An arginine on a strand of the target, a peptidoglycan DD-metalloendopeptidase family protein from Buchnera aphidicola, sits between a hydrophobic patch and an asparagine-rich loop. An antibody Fv is modelled across this site.

Target sequence: MKFFYNYSIKNDGIEISGTQGQSIFASSKGKVVYIGDIFKIYGKLIIIKHDNNYLSIYGFNKNIFVKLNDQVYENQKISTMGYSNNNLAKLYFEIRFQGNPINLLNLFPNIRLKKY

Starting Fv: VH: QVQLQQSDAELVKPGASVKISCKASGYTFFNLYLHWVKQKPEQGLEWIGYINYNNGNTKYNEKFKGKATLTADKSSSTAYMQLNSLTSEDSAVYFCKMNSYAYWGQGTTLTVSS VL: DIVMTQSQKFMSTSLGNRVSVTCKASQNIQFFVAWFQQKPGQSPKTLIYSTDTRFSGVPDRFTGSGSGTDFTLTINNVQSEDLAEYFCQQTLFSVQTFGGGTKLEIK

A model of the two together, with the target as the first chain:
């Protein structure tokens, strides 16, 4: 495993296995631009806008500690891990560049997710 | 930059099949979804379906099920669309397009003529 | 499925004017919309994504606005090379749904 512990590629992002209540941290500094369930299948989402036209998307949140328009710093705790629709403790994670989802595995040497 | 190079224009007879290719080149860091879009002047842009290079999964617009078959060869970064049982209604320009960075191929014109 | 509607099929304007192309989504798509320009005989080119962000190399006279279900592409100081058809697309889901297009003519 070069980049993640217990992950799988799902649709436009990845799912990372963990334990319920596990802390979820912002991947970089940015501004919270969405909180809600717009995708439905990934539960309650947080979307953060970063510099250089990046968005990060965090799904399956249990408790959310940020609100719309909050500024966040890199590694700020933003939520806790919840359950997927199959009752597995997971984080859904996706990055978009210029509005388009990116393949995290192709870019991982420059982008690191926290290991647990 | 990513470039999508499509195969040349085709002139075919009704009832035949055709296979159109789309080769991706350049440095790609997006998810490897390739979409196919049909364009006739009267109908605008119609989505046909996609193929995910990572796992070969496809999804089709219901209108094009049975008409189109999508495949890919990830070792050559080439996607293919086969169109079956061609009629004059299949005459159009067909584009390939990447989901993750909105790059469009140059288009392949298909003419179905008796 | 999300239906994207461009109610104006044709628009006519003069050089230097401002024109606005509208697009309506059948459900809330937040800011997940892109705009494309297609000149005659060419493939579409991306102008705007995420509602209001210009793609690299797109002139400042192209601006985007809107939220939720109602979106607008505005072309300021229209130039002769802006003769084209303009499409919107939702970018929320991987299924590709496009507006019907708006042809811009310059008189």
């Amino acid at each position: 495993m070069k980049f993640f512990y217990n992950y799988s590629i799902k649709n436009d992002g990845i799912e990372i296995s963990g334990t319920q209540g596990q802390s979820i941290f912002a991947s970089s500094k940015g501004k919270v631009v969405y909180i809600g369930d717009i995708f439905k299948i990934y539960g309650k989402l947080i979307i953060i806008k970063h510099d250089n036209n990046y968005l990060s998307i965090y799904g399956f949140n249990k408790n959310i500690f940020v609100k719309l328009n909050d500024q966040v710093y890199e590694n700020q705790k933003i939520s806790t891990m919840g359950y997927s629709n199959n009752n597995l403790a997971k984080l859904y994670f996706e990055i978009r560049f210029q509005g388009n989802p990116i393949n995290l595995l192709n870019l991982f040497p420059n982008i690191r997710l926290k290991k647990y | 930059q990513v470039q999508l190079q499509q195969s040349d224009a085709e002139l075919v007879k009704p009832g035949a099949s055709v296979k159109i290719s789309c080769k991706a080149s350049g440095y790609t860091f997006f998810n490897l979804y390739l979409h196919w879009v049909k364009q006739k002047p009267e109908q605008g842009l119609e989505w046909i379906g996609y193929i995910n290079y990572n796992n070969g999964n496809t999804k089709y617009n219901e209108k094009f099920k049975g008409k189109a078959t999508l495949t890919a060869d990830k070792s050559s970064s080439t996607a293919y669309m086969q169109l079956n049982s061609l009629t004059s209604e299949d005459s159009a320009v067909y584009f390939c397009k990447m989901n993750s960075y909105a790059y469009w191929g140059q288009g392949t014109t298909l003419t179905v003529s008796s | 499925d999300i239906v994207m509607t461009q109610s104006q099929k044709f628009m006519s304007t003069s050089l230097g004017n401002r024109v606005s192309v509208t697009c309506k989504a059948s459900q809330n798509i937040q800011f997940f919309v892109a705009w494309f320009q297609q000149k005659p005989g060419q493939s579409p080119k991306t102008l705007i994504y995420s509602t209001d962000t210009r793609f690299s190399g797109v002139p400042d006279r192209f601006t985007g606005s809107g939220s939720g279900t109602d979106f607008t592409l505005t072309i300021n100081n229209v130039q002769s090379e802006d003769l084209a058809e303009y499409f919107c697309q939702q970018t929320l889901f991987s299924v590709q749904t496009f507006g019907g297009g708006t042809k811009l003519e310059i008189k």

All structures and binding outcomes here are computed, and none is measured. H: and L: mark the Fv's heavy and light chains, and residues without a prefix belong to the target. Numbering runs sequentially along each chain and follows no antibody scheme.

At the start, the backbone of CDR-L3 hydrogen-bonds to that arginine, R96, while CDR-L1 covers V33, Y34, I38, I47 and L55. The heavy chain lies mainly along the stretch from F97 to L107. Each mutant is made from the current lead and compared with it.

Is H:Y33R predicted to be a stronger binder, a weaker binder or no different? About the same, so the starting design remains the current lead. In CDR-H1, the tyrosine's hydrogen bond to the N11 backbone gives way to a salt bridge between the arginine and D12. One polar link to this loop seems to be worth about as much as the other.

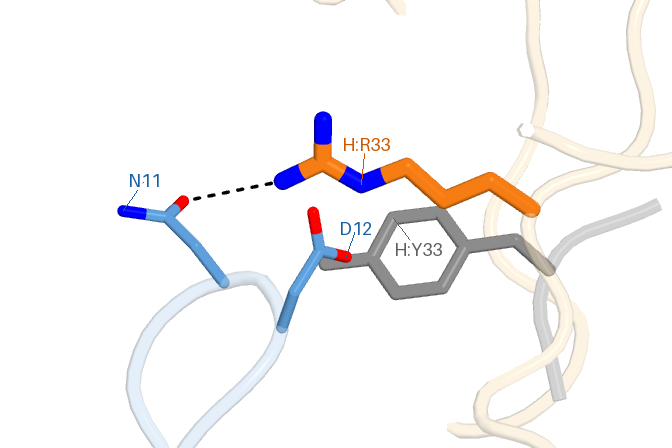
H:Y33R beside N11 and D12, with the old side chain gray, the new one orange and target residues blue. Each close-up shows one of several predicted models, with close polar atoms joined by dashes; some don't hold up in repeat predictions, and the text doesn't count them.

How would H:N99D change the modelled interaction? It would strengthen it, and this mutant becomes the current lead. The CDR-H3 asparagine only grazes D12, N100 and P101, whereas the aspartate rests against N100 and hydrogen-bonds to it through its own backbone. CDR-H1 also adjusts: H:F29 leaves F97 and I102 for N106, and H:F30 takes over its backbone pairing with N103. No salt bridge appears, so the gain may come from how both loops settle.

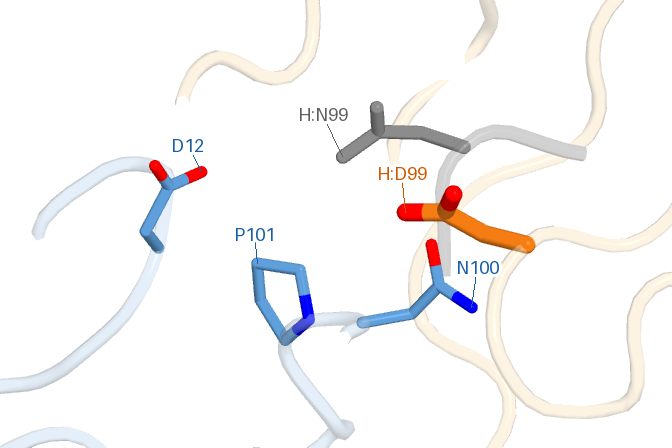
H:N99D with D12, N100 and P101.

What is the predicted effect of H:F30L on binding? Neutral, and the mutation is not carried forward. Leucine preserves the I102 contact and the backbone pairing with N103, and also reaches L107. This CDR-H1 position apparently accepts a sizeable hydrophobic side chain without needing a ring.

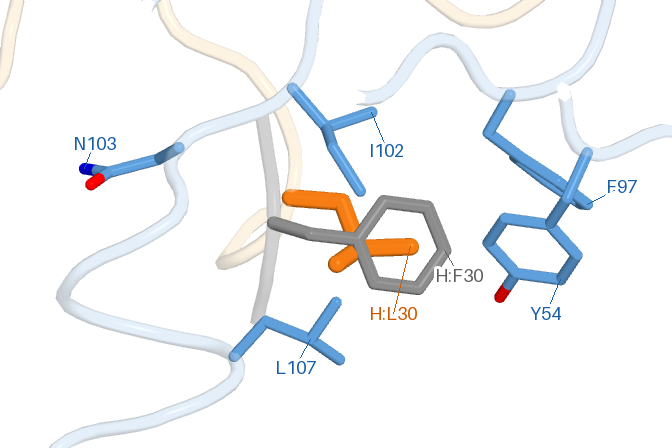
H:F30L with Y54, F97, I102, N103 and L107.

Is H:N31F + L:L92I deleterious to predicted binding? Yes, severely. H:N31 only brushes N103, and the phenylalanine finds no lasting partner, while H:F29 loses L107 and H:N54 loses N103. In CDR-L3, isoleucine reproduces leucine's contacts with I38, F39 and R96. The losses suggest a disturbed heavy chain, but neither mutation is tested alone.

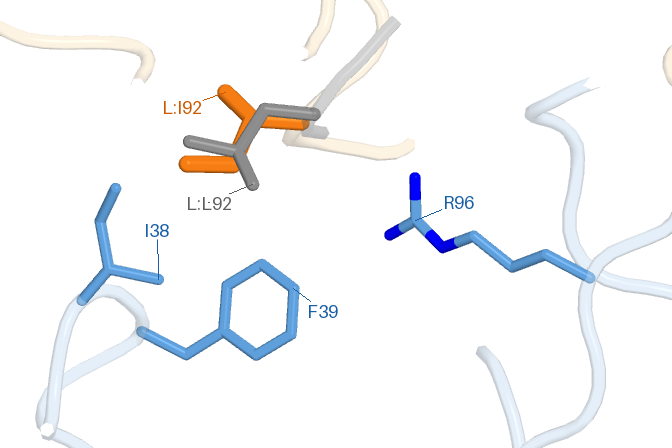
L:L92I with I38, F39 and R96.

Is L:T91S + L:F93I expected to enhance affinity, reduce it or leave it unchanged? To reduce it. Both mutations lie in CDR-L3. Serine retains the backbone hydrogen bond to R96, but isoleucine hardly reaches F39, against which the phenylalanine rests. The cost could come from that lost aromatic contact, from removing threonine's methyl group, or from both.

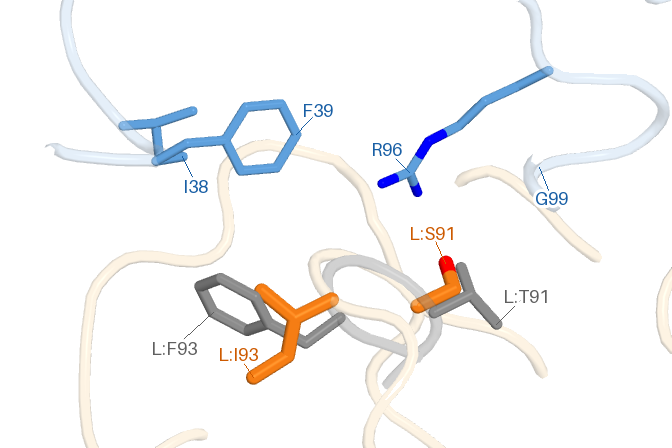
L:T91S + L:F93I with I38, F39, R96 and G99.

H:F29S + L:F31V: keep or toss? Toss, as predicted binding worsens greatly. Serine gives up the packing of H:F29 against the helical residues N106 and L107, along with its backbone hydrogen bond to N106. In CDR-L1, valine still meets V33 but falls short of L55. The pose shifts, and new CDR-H3 contacts accompany losses at P101 and N103. Shrinking both rings probably removes too much buried surface, though their shares cannot be separated.

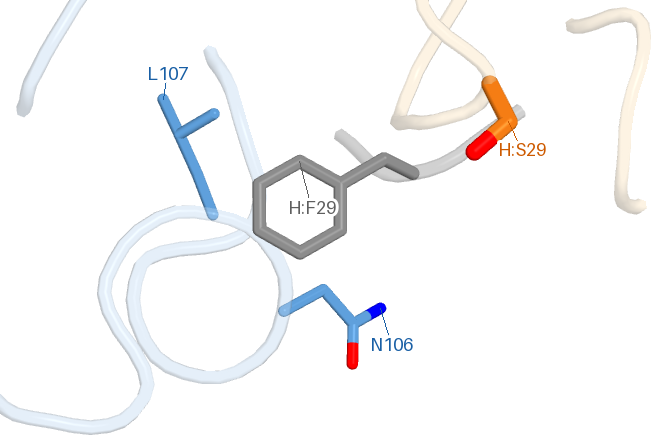
H:F29S with N106 and L107.

Does L:T91D belong with the stronger, weaker or unchanged binders in the prediction? With the weaker, by a wide margin. The threonine's backbone hydrogen-bonds to R96, whereas the mutant cannot be placed reliably on the target. An acid near an arginine may look attractive, but the existing bond does not use the side chain. A carboxylate here may lose its surrounding water without finding a good salt bridge.

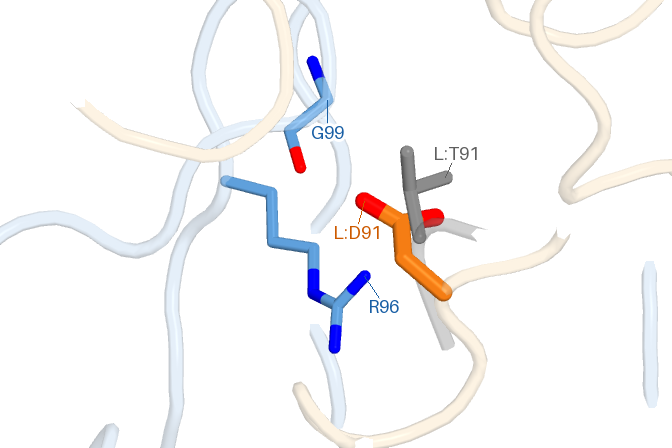
L:T91D with R96 and G99.

What would H:F30M + H:S100F do to the computed interaction? It would weaken it. Methionine holds on to I102 and the N103 backbone and adds F97. In CDR-H3, phenylalanine turns the serine's glancing contacts into packing against N100 and P101, with a backbone hydrogen bond to N100. Q98 meanwhile exchanges L:F55 for H:Y101. These contacts do not explain the decline, a reminder that a busier interface need not be a better one.

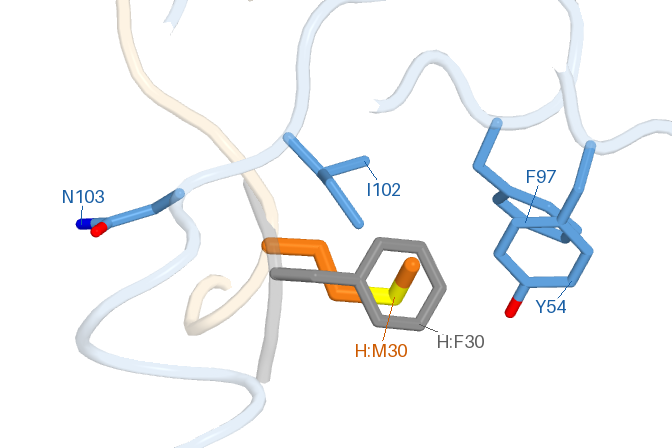
H:F30M with Y54, F97, I102 and N103.

What verdict describes the effect of H:Y53N on modelled binding? Negative. Neither residue at this CDR-H2 position makes lasting contact with the target. Yet H:F30 loses its pairing with N103, H:L32 leaves P101, and H:Y33 loses its bond to N11, although H:S100 gains one to Q98. The tyrosine may therefore help indirectly, by supporting CDR-H1.

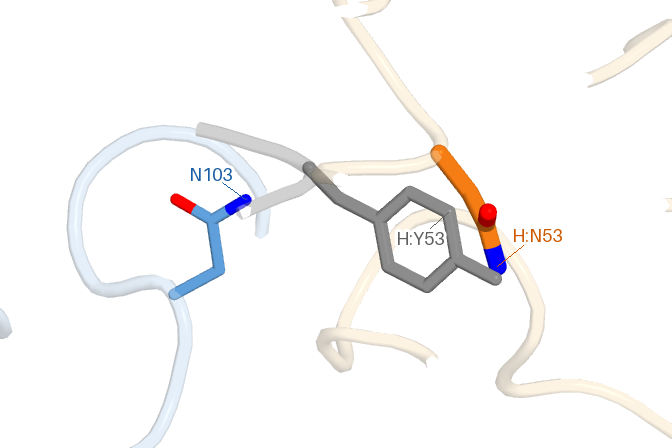
H:Y53N with N103.

Is H:L32A + H:D99N predicted to harm binding? Yes, it is deleterious. H:L32 in CDR-H1 lies against P101, I102 and N103, and the short alanine holds none of them. Restoring asparagine in CDR-H3 loosens the contact with N100, and the CDR-H1 backbone bonds to N103 and N106 disappear too. The reversion undoes an earlier gain, so the alanine's own cost is uncertain.

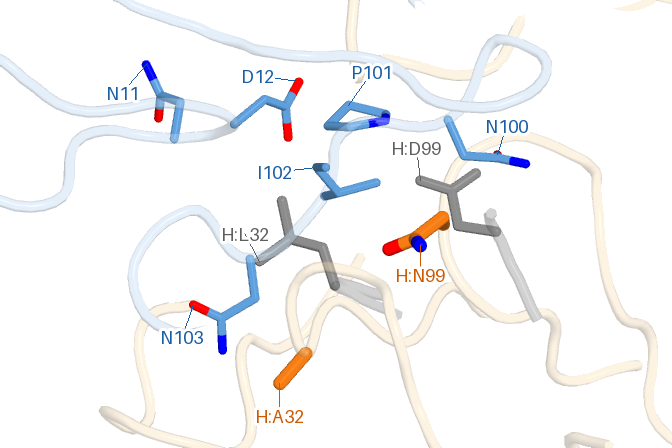
H:L32A + H:D99N with N11, D12 and N100 through N103.

Is H:L32P + L:F93I modelled as affinity-enhancing, affinity-reducing or affinity-neutral? Strongly affinity-reducing. In the current lead, these positions meet P101 through N103 and F39 respectively, but the mutant has no dependable pose to compare. Proline restricts the backbone and lacks an amide hydrogen, so a distorted CDR-H1 is plausible, though the pair does not isolate it.

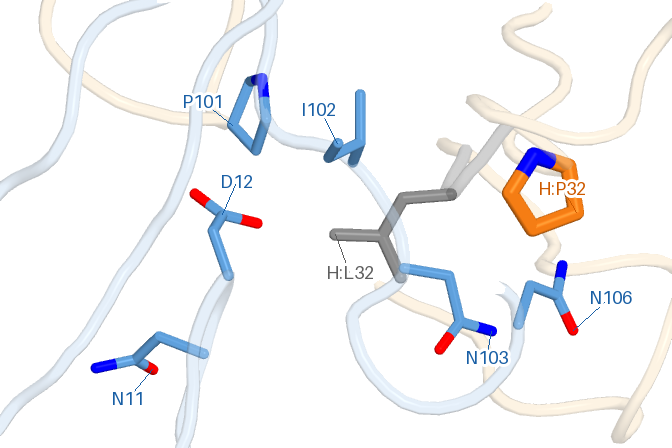
H:L32P with N11, D12, P101, I102, N103 and N106.

Keep or toss L:Y49N? Toss, because computed binding falls sharply. This framework tyrosine hydrogen-bonds to N53 and lies against both N53 and Q98. Asparagine stays with Q98 and bonds to its backbone, but loses N53 altogether. The long aromatic side chain seems suited to spanning the two target loops.

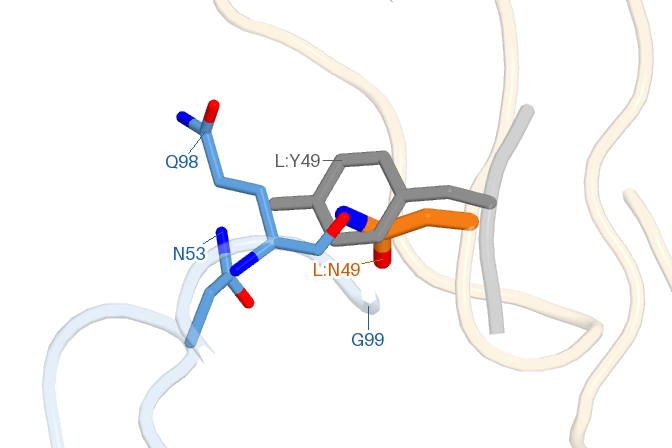
L:Y49N with N53, Q98 and G99.

Stronger, weaker or unchanged: which is the prediction for H:Y33G? A weaker binder. In the current lead, the tyrosine hydrogen-bonds to D12 and the N11 backbone and leans on P101. Glycine maintains none of this, and H:F29 also loses its N106 bond and L107 contact. Both the missing side chain and the added flexibility could contribute.

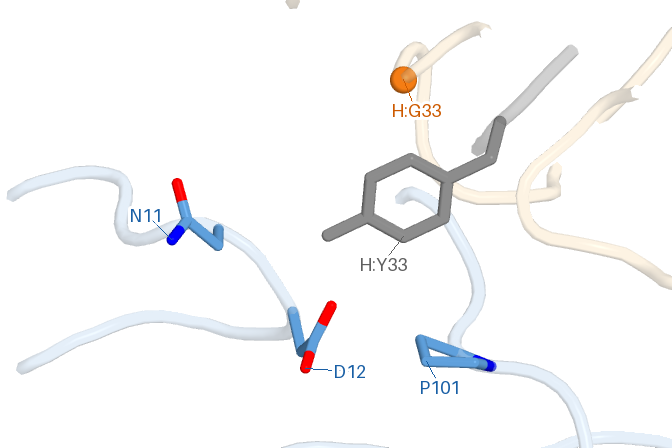
H:Y33G with N11, D12 and P101.

How would H:Y33S alter the predicted interaction? It would weaken it. Serine has a hydroxyl but loses the tyrosine's contacts with N11, D12 and P101. The neighbouring CDR-H1 contacts loosen, and H:D99 ends up near the like charge of D12. Since arginine is tolerated while glycine and serine fare worse, the position probably needs length as well as a polar tip.

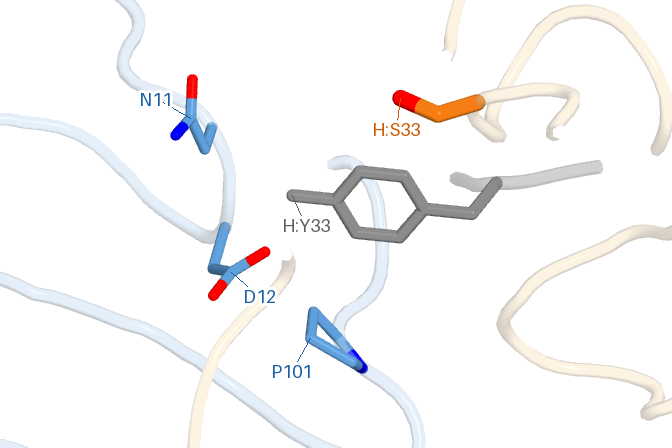
H:Y33S with N11, D12 and P101.

What is the computed effect of L:F32W on binding? Negative, and greatly so. The CDR-L1 phenylalanine nestles among the strand residues I47, L55 and R96. With tryptophan, no trustworthy placement of the Fv emerges. The larger ring may simply not fit this part of the surface.

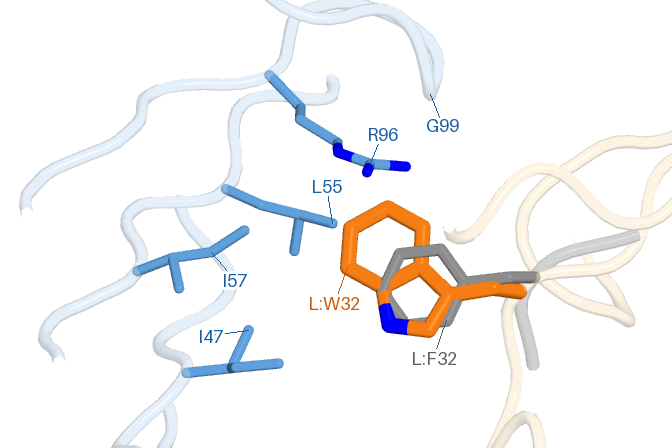
L:F32W with I47, L55, I57, R96 and G99.

Is L:Q30I + L:F93I deleterious to modelled binding? No, it is advantageous, and both mutations join H:N99D in the current lead. In CDR-L1, isoleucine meets Y34 and I38 just as glutamine does, but offers them a wholly nonpolar surface. I38 gains L:N28 as a partner and loses L:L92, while L:I93 only skims F39, where the phenylalanine packs. Because L:F93I also appears in two poorer mutants, L:Q30I is the likelier source of the gain, but no mutant isolates it.

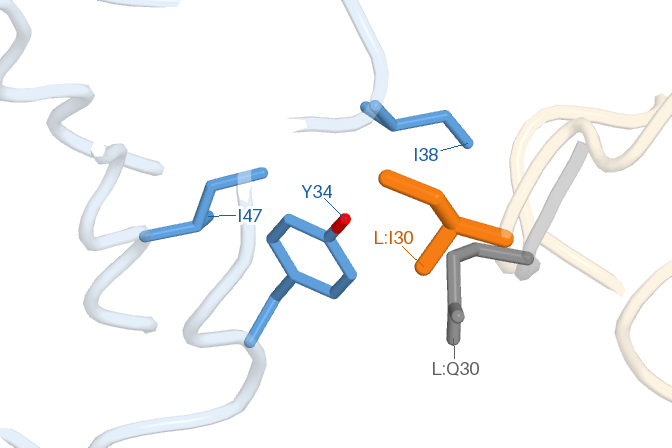
L:Q30I with Y34, I38 and I47.

Does H:D99P + H:Y101V raise, lower or preserve predicted affinity? It lowers it. Proline makes only faint contact where aspartate rests on N100. Valine trades the tyrosine's packing against Q98 and N100 for contact with G99 and a backbone bond to N100. The Fv shifts, parting L:I30 from I38 and costing L:Y49 its packing against N53. Reshaping CDR-H3 thus appears to unsettle the light chain too, though either mutation could be responsible.

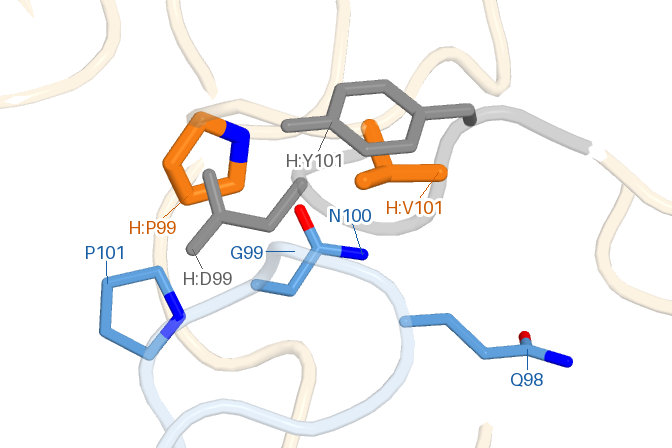
H:D99P + H:Y101V with Q98, G99, N100 and P101.

Is H:F30A + L:L92I one to keep or to toss? Toss, since binding is predicted to be much worse. Alanine gains a backbone bond to N106 but gives up I102, L107 and the pairing with N103, and H:L32 also leaves N103. Isoleucine keeps the CDR-L3 contacts with F39 and R96. Lost hydrophobic bulk in CDR-H1 is the natural explanation, but both mutants containing L:L92I fare very poorly, so it may share the blame.

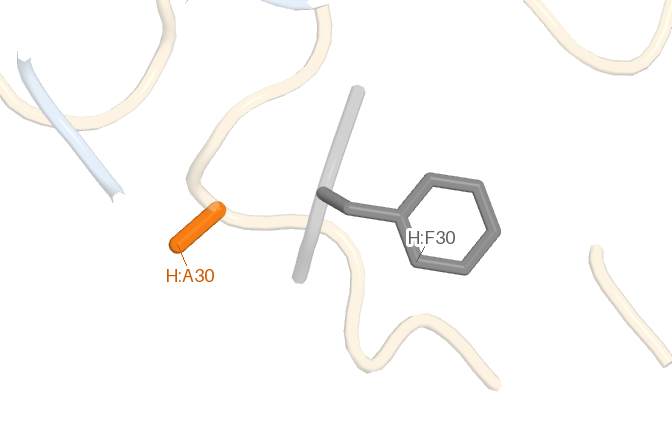
H:F30A, with the old binder laid onto the new pose and no target residue near enough to draw.

The best design overall is H:N99D + L:Q30I + L:F93I. It is predicted to bind far better than the starting Fv, with moderate confidence in its modelled interface.

Final Fv: VH: QVQLQQSDAELVKPGASVKISCKASGYTFFNLYLHWVKQKPEQGLEWIGYINYNNGNTKYNEKFKGKATLTADKSSSTAYMQLNSLTSEDSAVYFCKMDSYAYWGQGTTLTVSS VL: DIVMTQSQKFMSTSLGNRVSVTCKASQNIIFFVAWFQQKPGQSPKTLIYSTDTRFSGVPDRFTGSGSGTDFTLTINNVQSEDLAEYFCQQTLISVQTFGGGTKLEIK

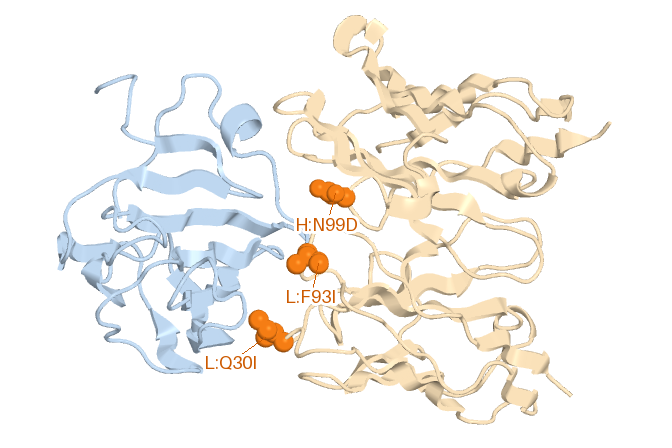
The whole final complex, with the target pale blue, the binder pale orange and the side chains of H:N99D + L:Q30I + L:F93I as orange spheres.

On the light chain, the predictions favor well-fitted nonpolar side chains over the target's hydrophobic patch: L:I30 against Y34 and I38, L:F31 across V33 and L55, and L:F32 among I47, L55 and R96. The backbones of L:T91 and L:L92 hold R96, and the tyrosine L:Y49 bridges N53 and Q98. A ring at L:93 is dispensable, at least alongside L:I30.

On the heavy chain, they favor hydrophobic bulk at H:29, H:30 and H:32 along I102 to L107, with phenylalanine or leucine at H:30 pairing its backbone with N103. They also favor a long, polar-tipped side chain at H:33 to reach the N11 and D12 loop, aspartate at H:99 beside N100, and retention of H:Y101 and the apparently supporting H:Y53.

They argue against tryptophan at L:32, aspartate at L:91 and short side chains at H:33 or L:49. With less certainty, since the evidence comes from paired mutations, they also discourage prolines in the contacting heavy-chain loops and trimming the hydrophobic residues of CDR-H1 down to small ones.